Interviewer: The target is a winged helix DNA-binding domain-containing protein: MPDPGLDPVIHTEARLRVVSALSALGRGDRISFPRLQQLLDMTAGNLSTHLRRLEEADYVTITKTHEGRTPATYVELSDTGRAALDRYTRALRALLGGQL

The starting binder is a nanobody, numbered sequentially along its chain: QVQLQESGGGLVQAGGSLRLSCAASGSISSILEVGWYRQAPGKQRELLASIIVSGAKRYADSVKDRFTISRDNAKNTVYLQINSLKPEDTAVYYCNSLTFLPGNSFALYWGQGTQVTVSS

In silico complex, binder last:
């Protein structure tokens, strides 16, 4: 049986909230940085820091573009990130085993 | 906190079908996974199917050909379609949510259960 260890990149409140919100989108869907910030009620600096950690792990894809002359940043959960969240969730359920 | 309410159980003839519903309310944005379980008298509660926030679905081998889990996000409801029912499927069926909480904490919330009785 695989070891159900908890992924430390995901196992923080802030990053779990980020990946969970992105996962609720459809596969291939993305969200703008300001919309994600509003959804999670995070400061831009806090969200940016956590997205950097997630990007370093290949769990999110960040796309920087321009809509006309206006910079725009979009975020989506990568396939790697989606698989990691699924593993994290299975590990959590195994640890909690119907306790509570 | 999350509250779960099952419905859709009842008495059905062998070979029949039922659609069970698990309606969620409260802090639903914190739900990571909803699972369907059952418990027959004198037996351990067993996991039948689950659906993760990503949409990924898992099934116990014993039911994968007969049961289907699905979700309607607009109604905050997870369904379990149970087909080709047999007397050994008689049990109380529960839904359960795996939910994250502040402070890197987690909880399992259970519904009250819905009785399914399959007669021969």
């Amino acid at each position: 049986m695989p070891d159900p260890g908890l992924d430390p990149v995901i196992h923080t409140e802030a990053r779990l909230r980020v990946v969970s919100a992105l996962s609720a989108l459809g596969r291939g869907d993305r969200i703008s940085f300001p919309r994600l910030q509003q959804l999670l009620d995070m400061t831009a600096g806090n969200l940016s820091t956590h997205l950097r950690r997630l990007e370093e792990a290949d769990y999110v894809t960040i796309t920087k573009t321009h809509e006309g002359r206006t910079p725009a940043t979009y975020v989506e959960l990568s396939d790697t990130g989606r698989a990691a969240l699924d593993r994290y969730t299975r590990a959590l359920r195994a640890l909690l085993g119907g306790q509570l | 906190q999350v509250q779960l309410q099952e419905s859709g159980g009842g008495l059905v003839q062998a070979g029949g079908s039922l659609r069970l519903s698990c309606a969620a309310s409260g802090s639903i944005s914190s739900i990571l996974e909803v699972g369907w379980y059952r418990q027959a008298p004198g037996k351990q509660r067993e996991l039948l199917a689950s659906i993760i926030v990503s949409g990924a679905k898992r099934y116990a081998d014993s039911v994968k050909d007969r049961f289907t889990i699905s979700r309607d996000n607009a109604k905050n409801t997870v369904y379990l379609q149970i087909n080709s029912l047999k007397p050994e499927d008689t049990a109380v069926y529960y839904c359960n949510s795996l939910t994250f909480l502040p402070g890197n904490s987690f909880a399992l919330y259970w519904g009250q259960g819905t009785q399914v009785t399959v007669s021969s």

How does it sit?

Designer: Mostly against helices. Its CDR3 covers the target's H11, E13, L16 and L92, its CDR2 meets the target's S23, D86 and R90, and its E33 in CDR1 forms a salt bridge with the target's R93. Nothing here has been made or tested; structures and binding effects alike are predictions.

Interviewer: With that design as the reference, is binding preserved, improved or reduced by R to Q at position 58 and A to F at 107?

Designer: Reduced, in the prediction. R58 in CDR2 sits against the target's like-charged R90, while A107 in CDR3 has no steady contact. The variant cannot be placed reliably, so contacts offer no explanation.

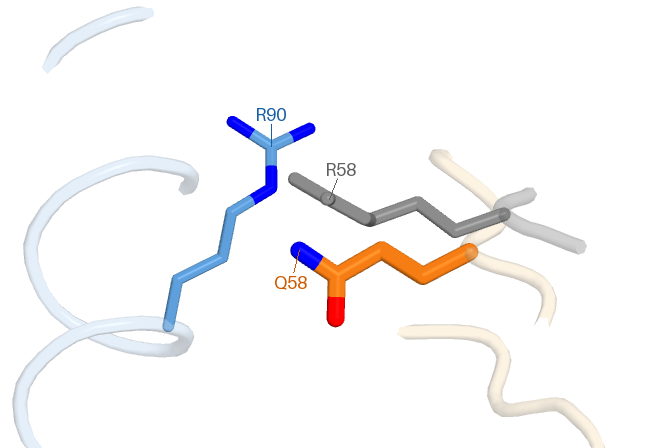
R to Q at 58 beside the target's R90, with the old side chain gray, the new one orange and target residues blue. The close-ups each come from a single predicted structure, whose polar contacts are dashed; the text follows the consensus of the predictions, so the two can differ.

Interviewer: Are I to T at 28 and N to W at 96 tolerated without loss of affinity?

Designer: Yes, and predicted affinity even improves, making this the reference. In CDR3, N96 hydrogen-bonds to the target's R93, whereas W96 lies against its R93 and L100. The binder's Y37 loses its bond to R93, but its R45 gains contact with that leucine. A broad ring plausibly suits these long side chains. Position 28 in CDR1 has no steady contact either way.

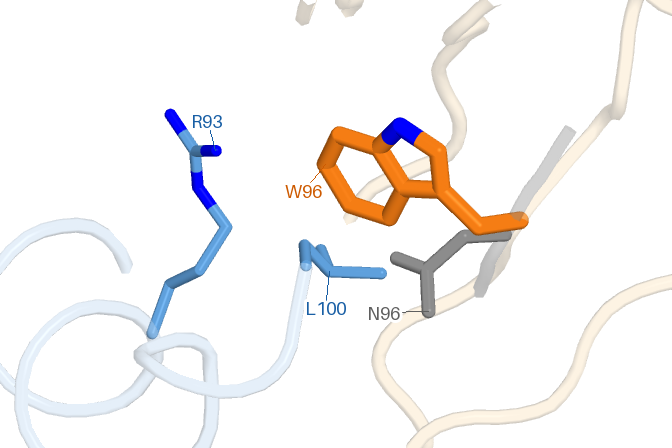
N to W at 96, with the target's R93 and L100.

Interviewer: With K to L at 57 and N to L at 104, does it hold on as well?

Designer: Even better, by prediction, and both carry forward. In CDR3, L104 trades a hydrogen bond to the target's E13 backbone for packing against its H11 and T12. Position 57 in CDR2 stays uninvolved, though the binder's V53 gains the target's S23 and L85. Either change in packing could help.

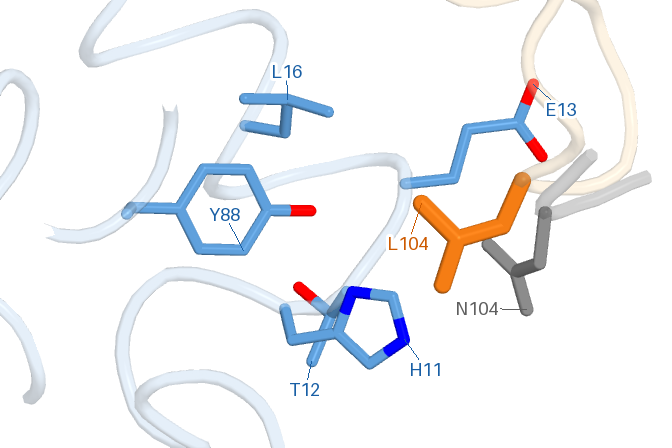
N to L at 104, with the target's H11, T12 and E13.

Interviewer: What happens to binding with V to A at 53 and F to P at 106?

Designer: Predicted binding falls sharply. A53 keeps its backbone bond to the target's S23 but loses the packing. In CDR3, F106 spans the target's H11, L16 and L92, while proline reaches only L92. Both substitutions remove nonpolar surface, a likely cost.

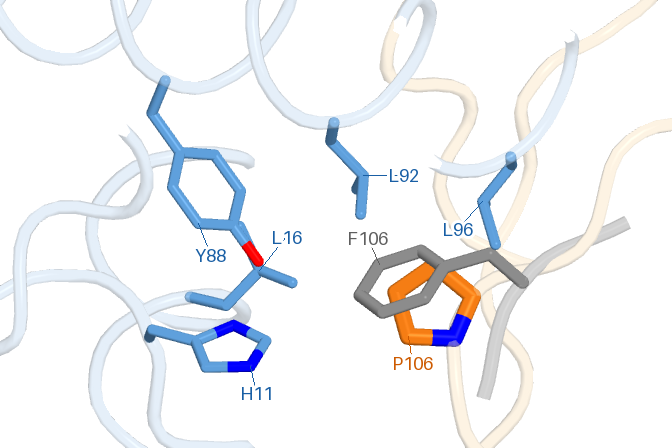
F to P at 106, with the target's H11, L16 and L92.

Interviewer: Are L to T at 32 and G to H at 103 tolerated?

Designer: No, much of the predicted affinity is lost. Position 32 in CDR1 only grazes the target, and threonine grazes less of it. H103 in CDR3 loses glycine's backbone bond to the target's E13, perhaps because the loop needs glycine's flexibility. The binder's S54 also lets go of the target's S23.

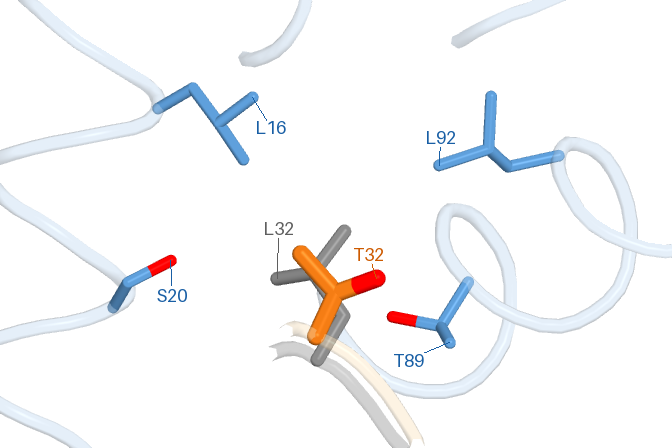
L to T at 32, with the target's L16, S20, T89 and L92.

Interviewer: Does the variant with S to N at 54 and P to I at 102 hold on as well?

Designer: No, far less well in the model. In CDR2, S54 nestles against the target's R82, with backbone bonds to it and S23. Asparagine still bonds to both but loses the packing, so it may be too large. Position 102 in CDR3 just brushes the target's E13 throughout.

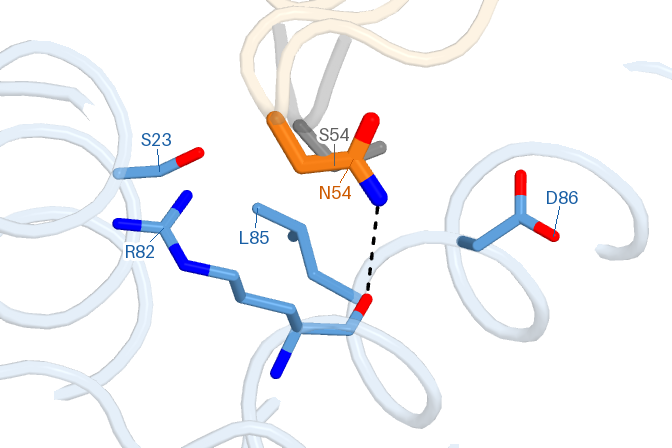
S to N at 54, with the target's S23, R82 and D86.

Interviewer: Is binding preserved, improved or reduced after S to Q at 29 and L to T at 104?

Designer: Reduced, as computed. Q29 in CDR1 skims the target's S20, as serine does, and also its L39. T104 keeps leucine's partners, the target's H11 and T12. Threonine offers less nonpolar surface, but the contacts don't settle the cause.

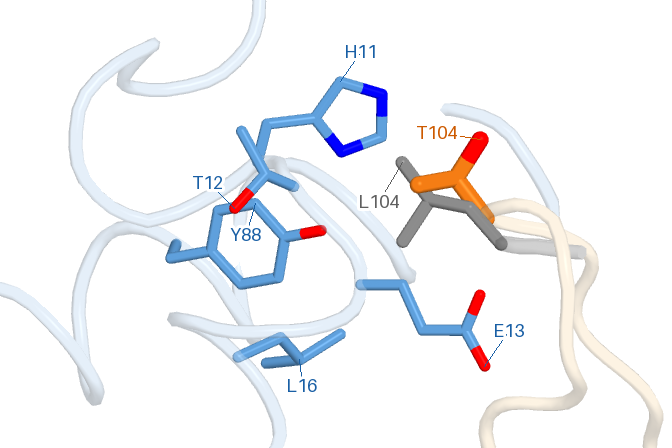
L to T at 104, with the target's H11 and T12.

Interviewer: Can it take S to G at 29 and R to D at 58 without losing affinity?

Designer: Yes, predicted affinity rises, and this becomes the reference. D58 replaces a like-charge encounter with salt bridges to the target's R90 and R93. The binder's S50 gains a bond to R93 and its F106 reaches the target's L96, though its V53 leaves S23 and L85. G29 still only skims the target's S20, so charge reversal is the likelier cause.

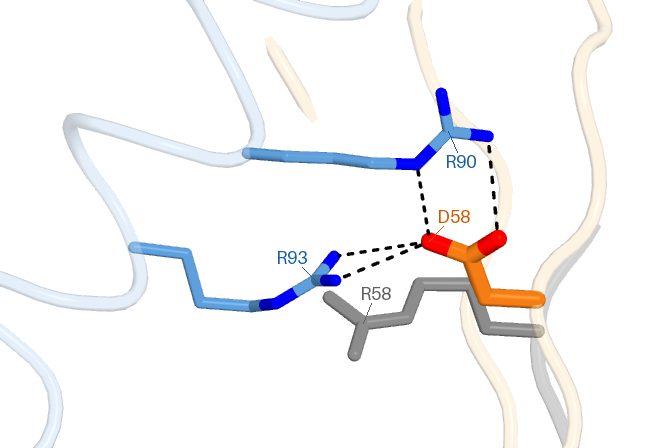
R to D at 58, with the target's R90 and R93.

Interviewer: Does it hold on as well with I to F at 52 and A to L at 56?

Designer: About as well, in the prediction, so the reference stays. Both are in CDR2. F52 covers the target's D86, T89 and R90, just as isoleucine does. L56 makes firmer contact with D86, while the binder's S54 loses its backbone bond to the target's R82. Extra bulk brings no apparent gain.

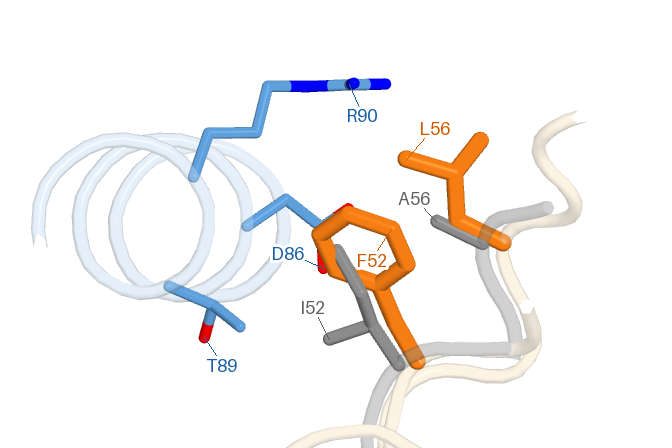
I to F at 52 and A to L at 56, with the target's D86, T89 and R90.

Interviewer: How does binding respond to D to P at 58 and F to G at 100?

Designer: It is predicted to drop steeply. Proline gives up both salt bridges, and glycine loses the CDR3 ring that rests on the target's L16, R17 and S20. The binder shifts position, plausibly because two anchors go at once.

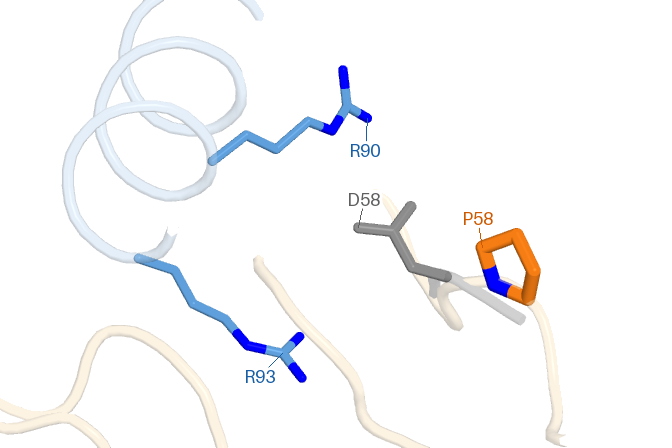
D to P at 58, with the target's R90 and R93.

Interviewer: Are I to F at 52 and V to N at 53 tolerated?

Designer: Yes, with predicted affinity about unchanged, and neither is kept. N53 retains valine's contact with the target's A24 and adds hydrogen bonds to its S20, S23 and A24 backbone. However, F52 loses the target's T89, and the binder's S54 loses its bond to R82. These may cancel out.

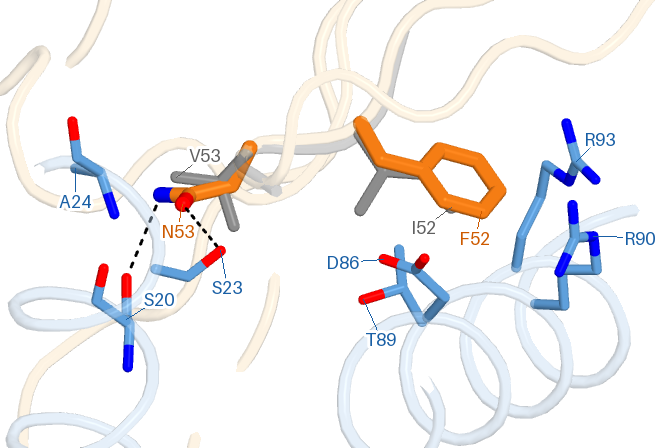
V to N at 53 and I to F at 52, with the target's S20, S23, A24, D86, T89 and R90.

Interviewer: With S to Q at 50 and S to I at 54, is its hold as good?

Designer: No, it is predicted to be far weaker. These CDR2 serines hydrogen-bond to the target, S50 to R93 and S54 to S23, R82 and D86. The variant has no dependable placement, so crowding by larger side chains is only a guess.

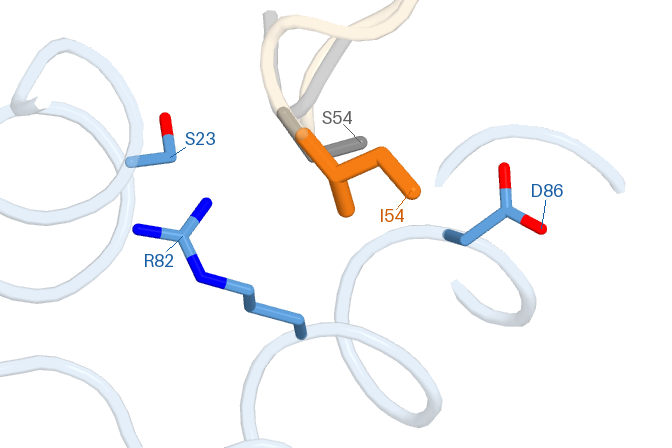
S to I at 54, with the target's S23, R82 and D86.

Interviewer: Is binding preserved, improved or reduced by L to R at 57 and D to Y at 58?

Designer: Reduced, the model says. Neither new residue makes steady contact, so both salt bridges vanish, and the binder's F106 and L108 leave the target's L96. That fits a preference for negative charge here, although R57 also adds a positive one.

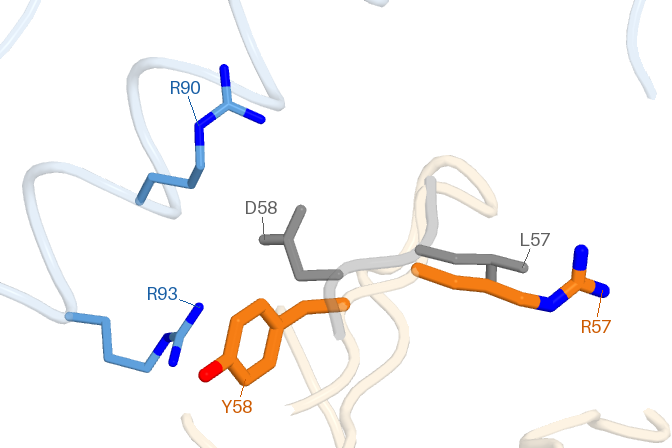
D to Y at 58 and L to R at 57, with the target's R90 and R93.

Interviewer: Does affinity survive G to D at 103 and F to I at 106?

Designer: No, the predicted loss is large. D103 loses the backbone bond to the target's E13 and may be repelled by it. I106 keeps the target's L92 and L96 but misses its H11 and L16.

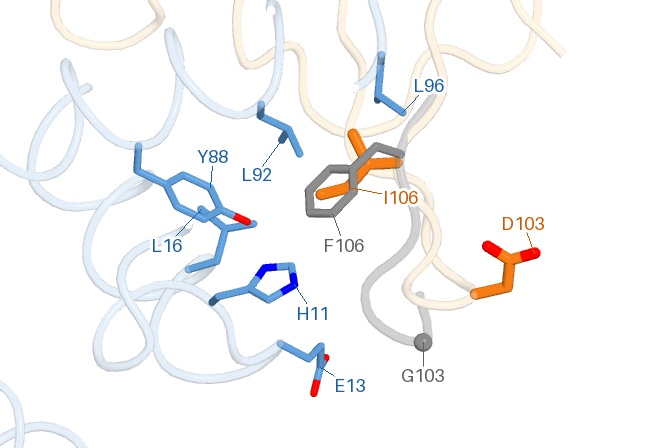
F to I at 106 and G to D at 103, with the target's H11, E13, L16, L92 and L96.

Interviewer: Does the variant with V to H at 53 and F to M at 106 hold on as well?

Designer: No, far less well, as modelled. H53 adds contact with the target's S20, but the binder's S54 loses S23. Methionine, like proline and isoleucine, misses the target's H11 and L16. That suggests the ring matters, though position 106 never changes alone.

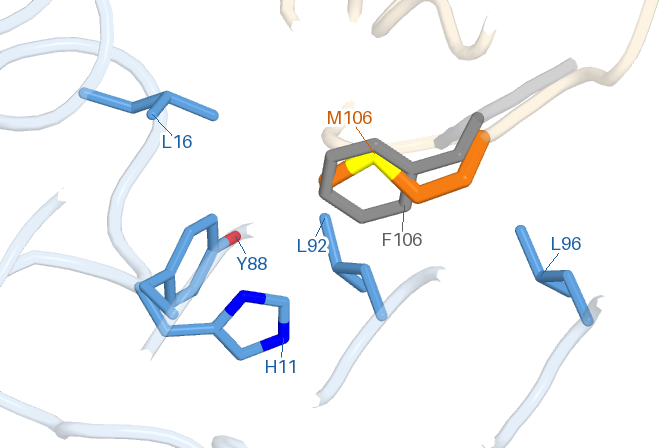
F to M at 106, with the target's H11, L16, L92 and L96.

Interviewer: What becomes of binding after E to D at 33 and F to L at 100?

Designer: It is roughly preserved in the prediction, and the reference stands. D33 keeps the salt bridge to the target's R93. The new leucine retains the target's L16 but not R17 or S20. The binder's L104 gains contact with E13, while its V53 and S54 lose some contacts. The essentials may be the charge and the cover over L16.

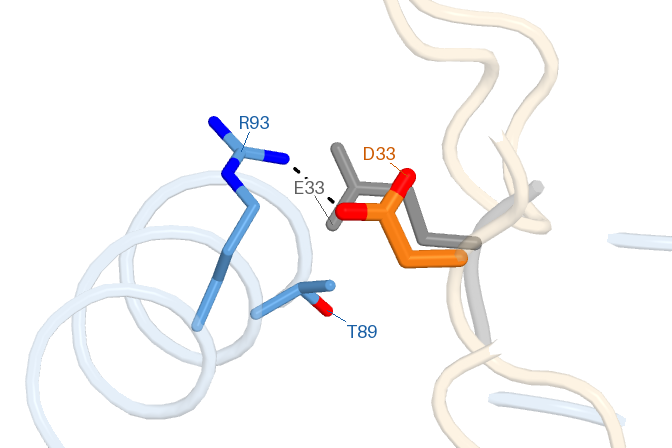
E to D at 33, with the target's T89 and R93.

Interviewer: Which design is best overall?

Designer: The one from round eight, carrying T28, G29, L57, D58, W96 and L104. It is predicted to bind far better than the start, with a confidently modelled interface: QVQLQESGGGLVQAGGSLRLSCAASGSTGSILEVGWYRQAPGKQRELLASIIVSGALDYADSVKDRFTISRDNAKNTVYLQINSLKPEDTAVYYCWSLTFLPGLSFALYWGQGTQVTVSS

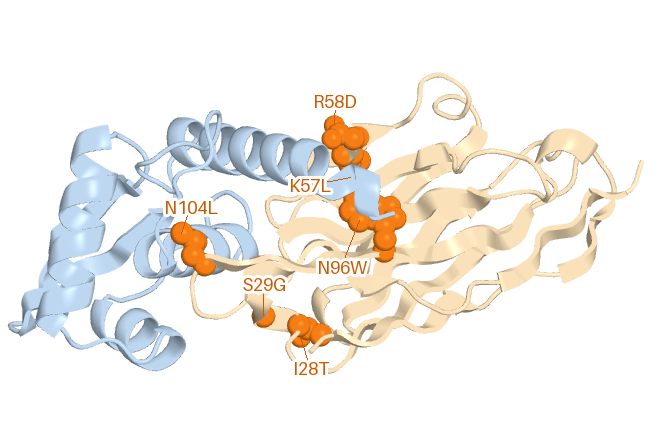
The final complex, with the target pale blue, the binder pale orange and side chains that differ from the start as orange spheres.

Interviewer: So what does this target want?

Designer: The predictions favor acidic residues at binder positions 33 and 58, facing the target's R93 and R90. They favor nonpolar cover from CDR3: tryptophan at 96 against the target's R93 and L100, phenylalanine or leucine at 100 over its L16, leucine at 104 by its H11 and T12, and phenylalanine at 106 spanning its H11, L16, L92 and L96.

Binder position 52 accepts either large nonpolar residue tried. Substitutions come in pairs, so individual credit is inferred, but the predictions argue against enlarging the binder's S50, S54 or G103, removing its ring at 106, or giving up its negative charge at 58.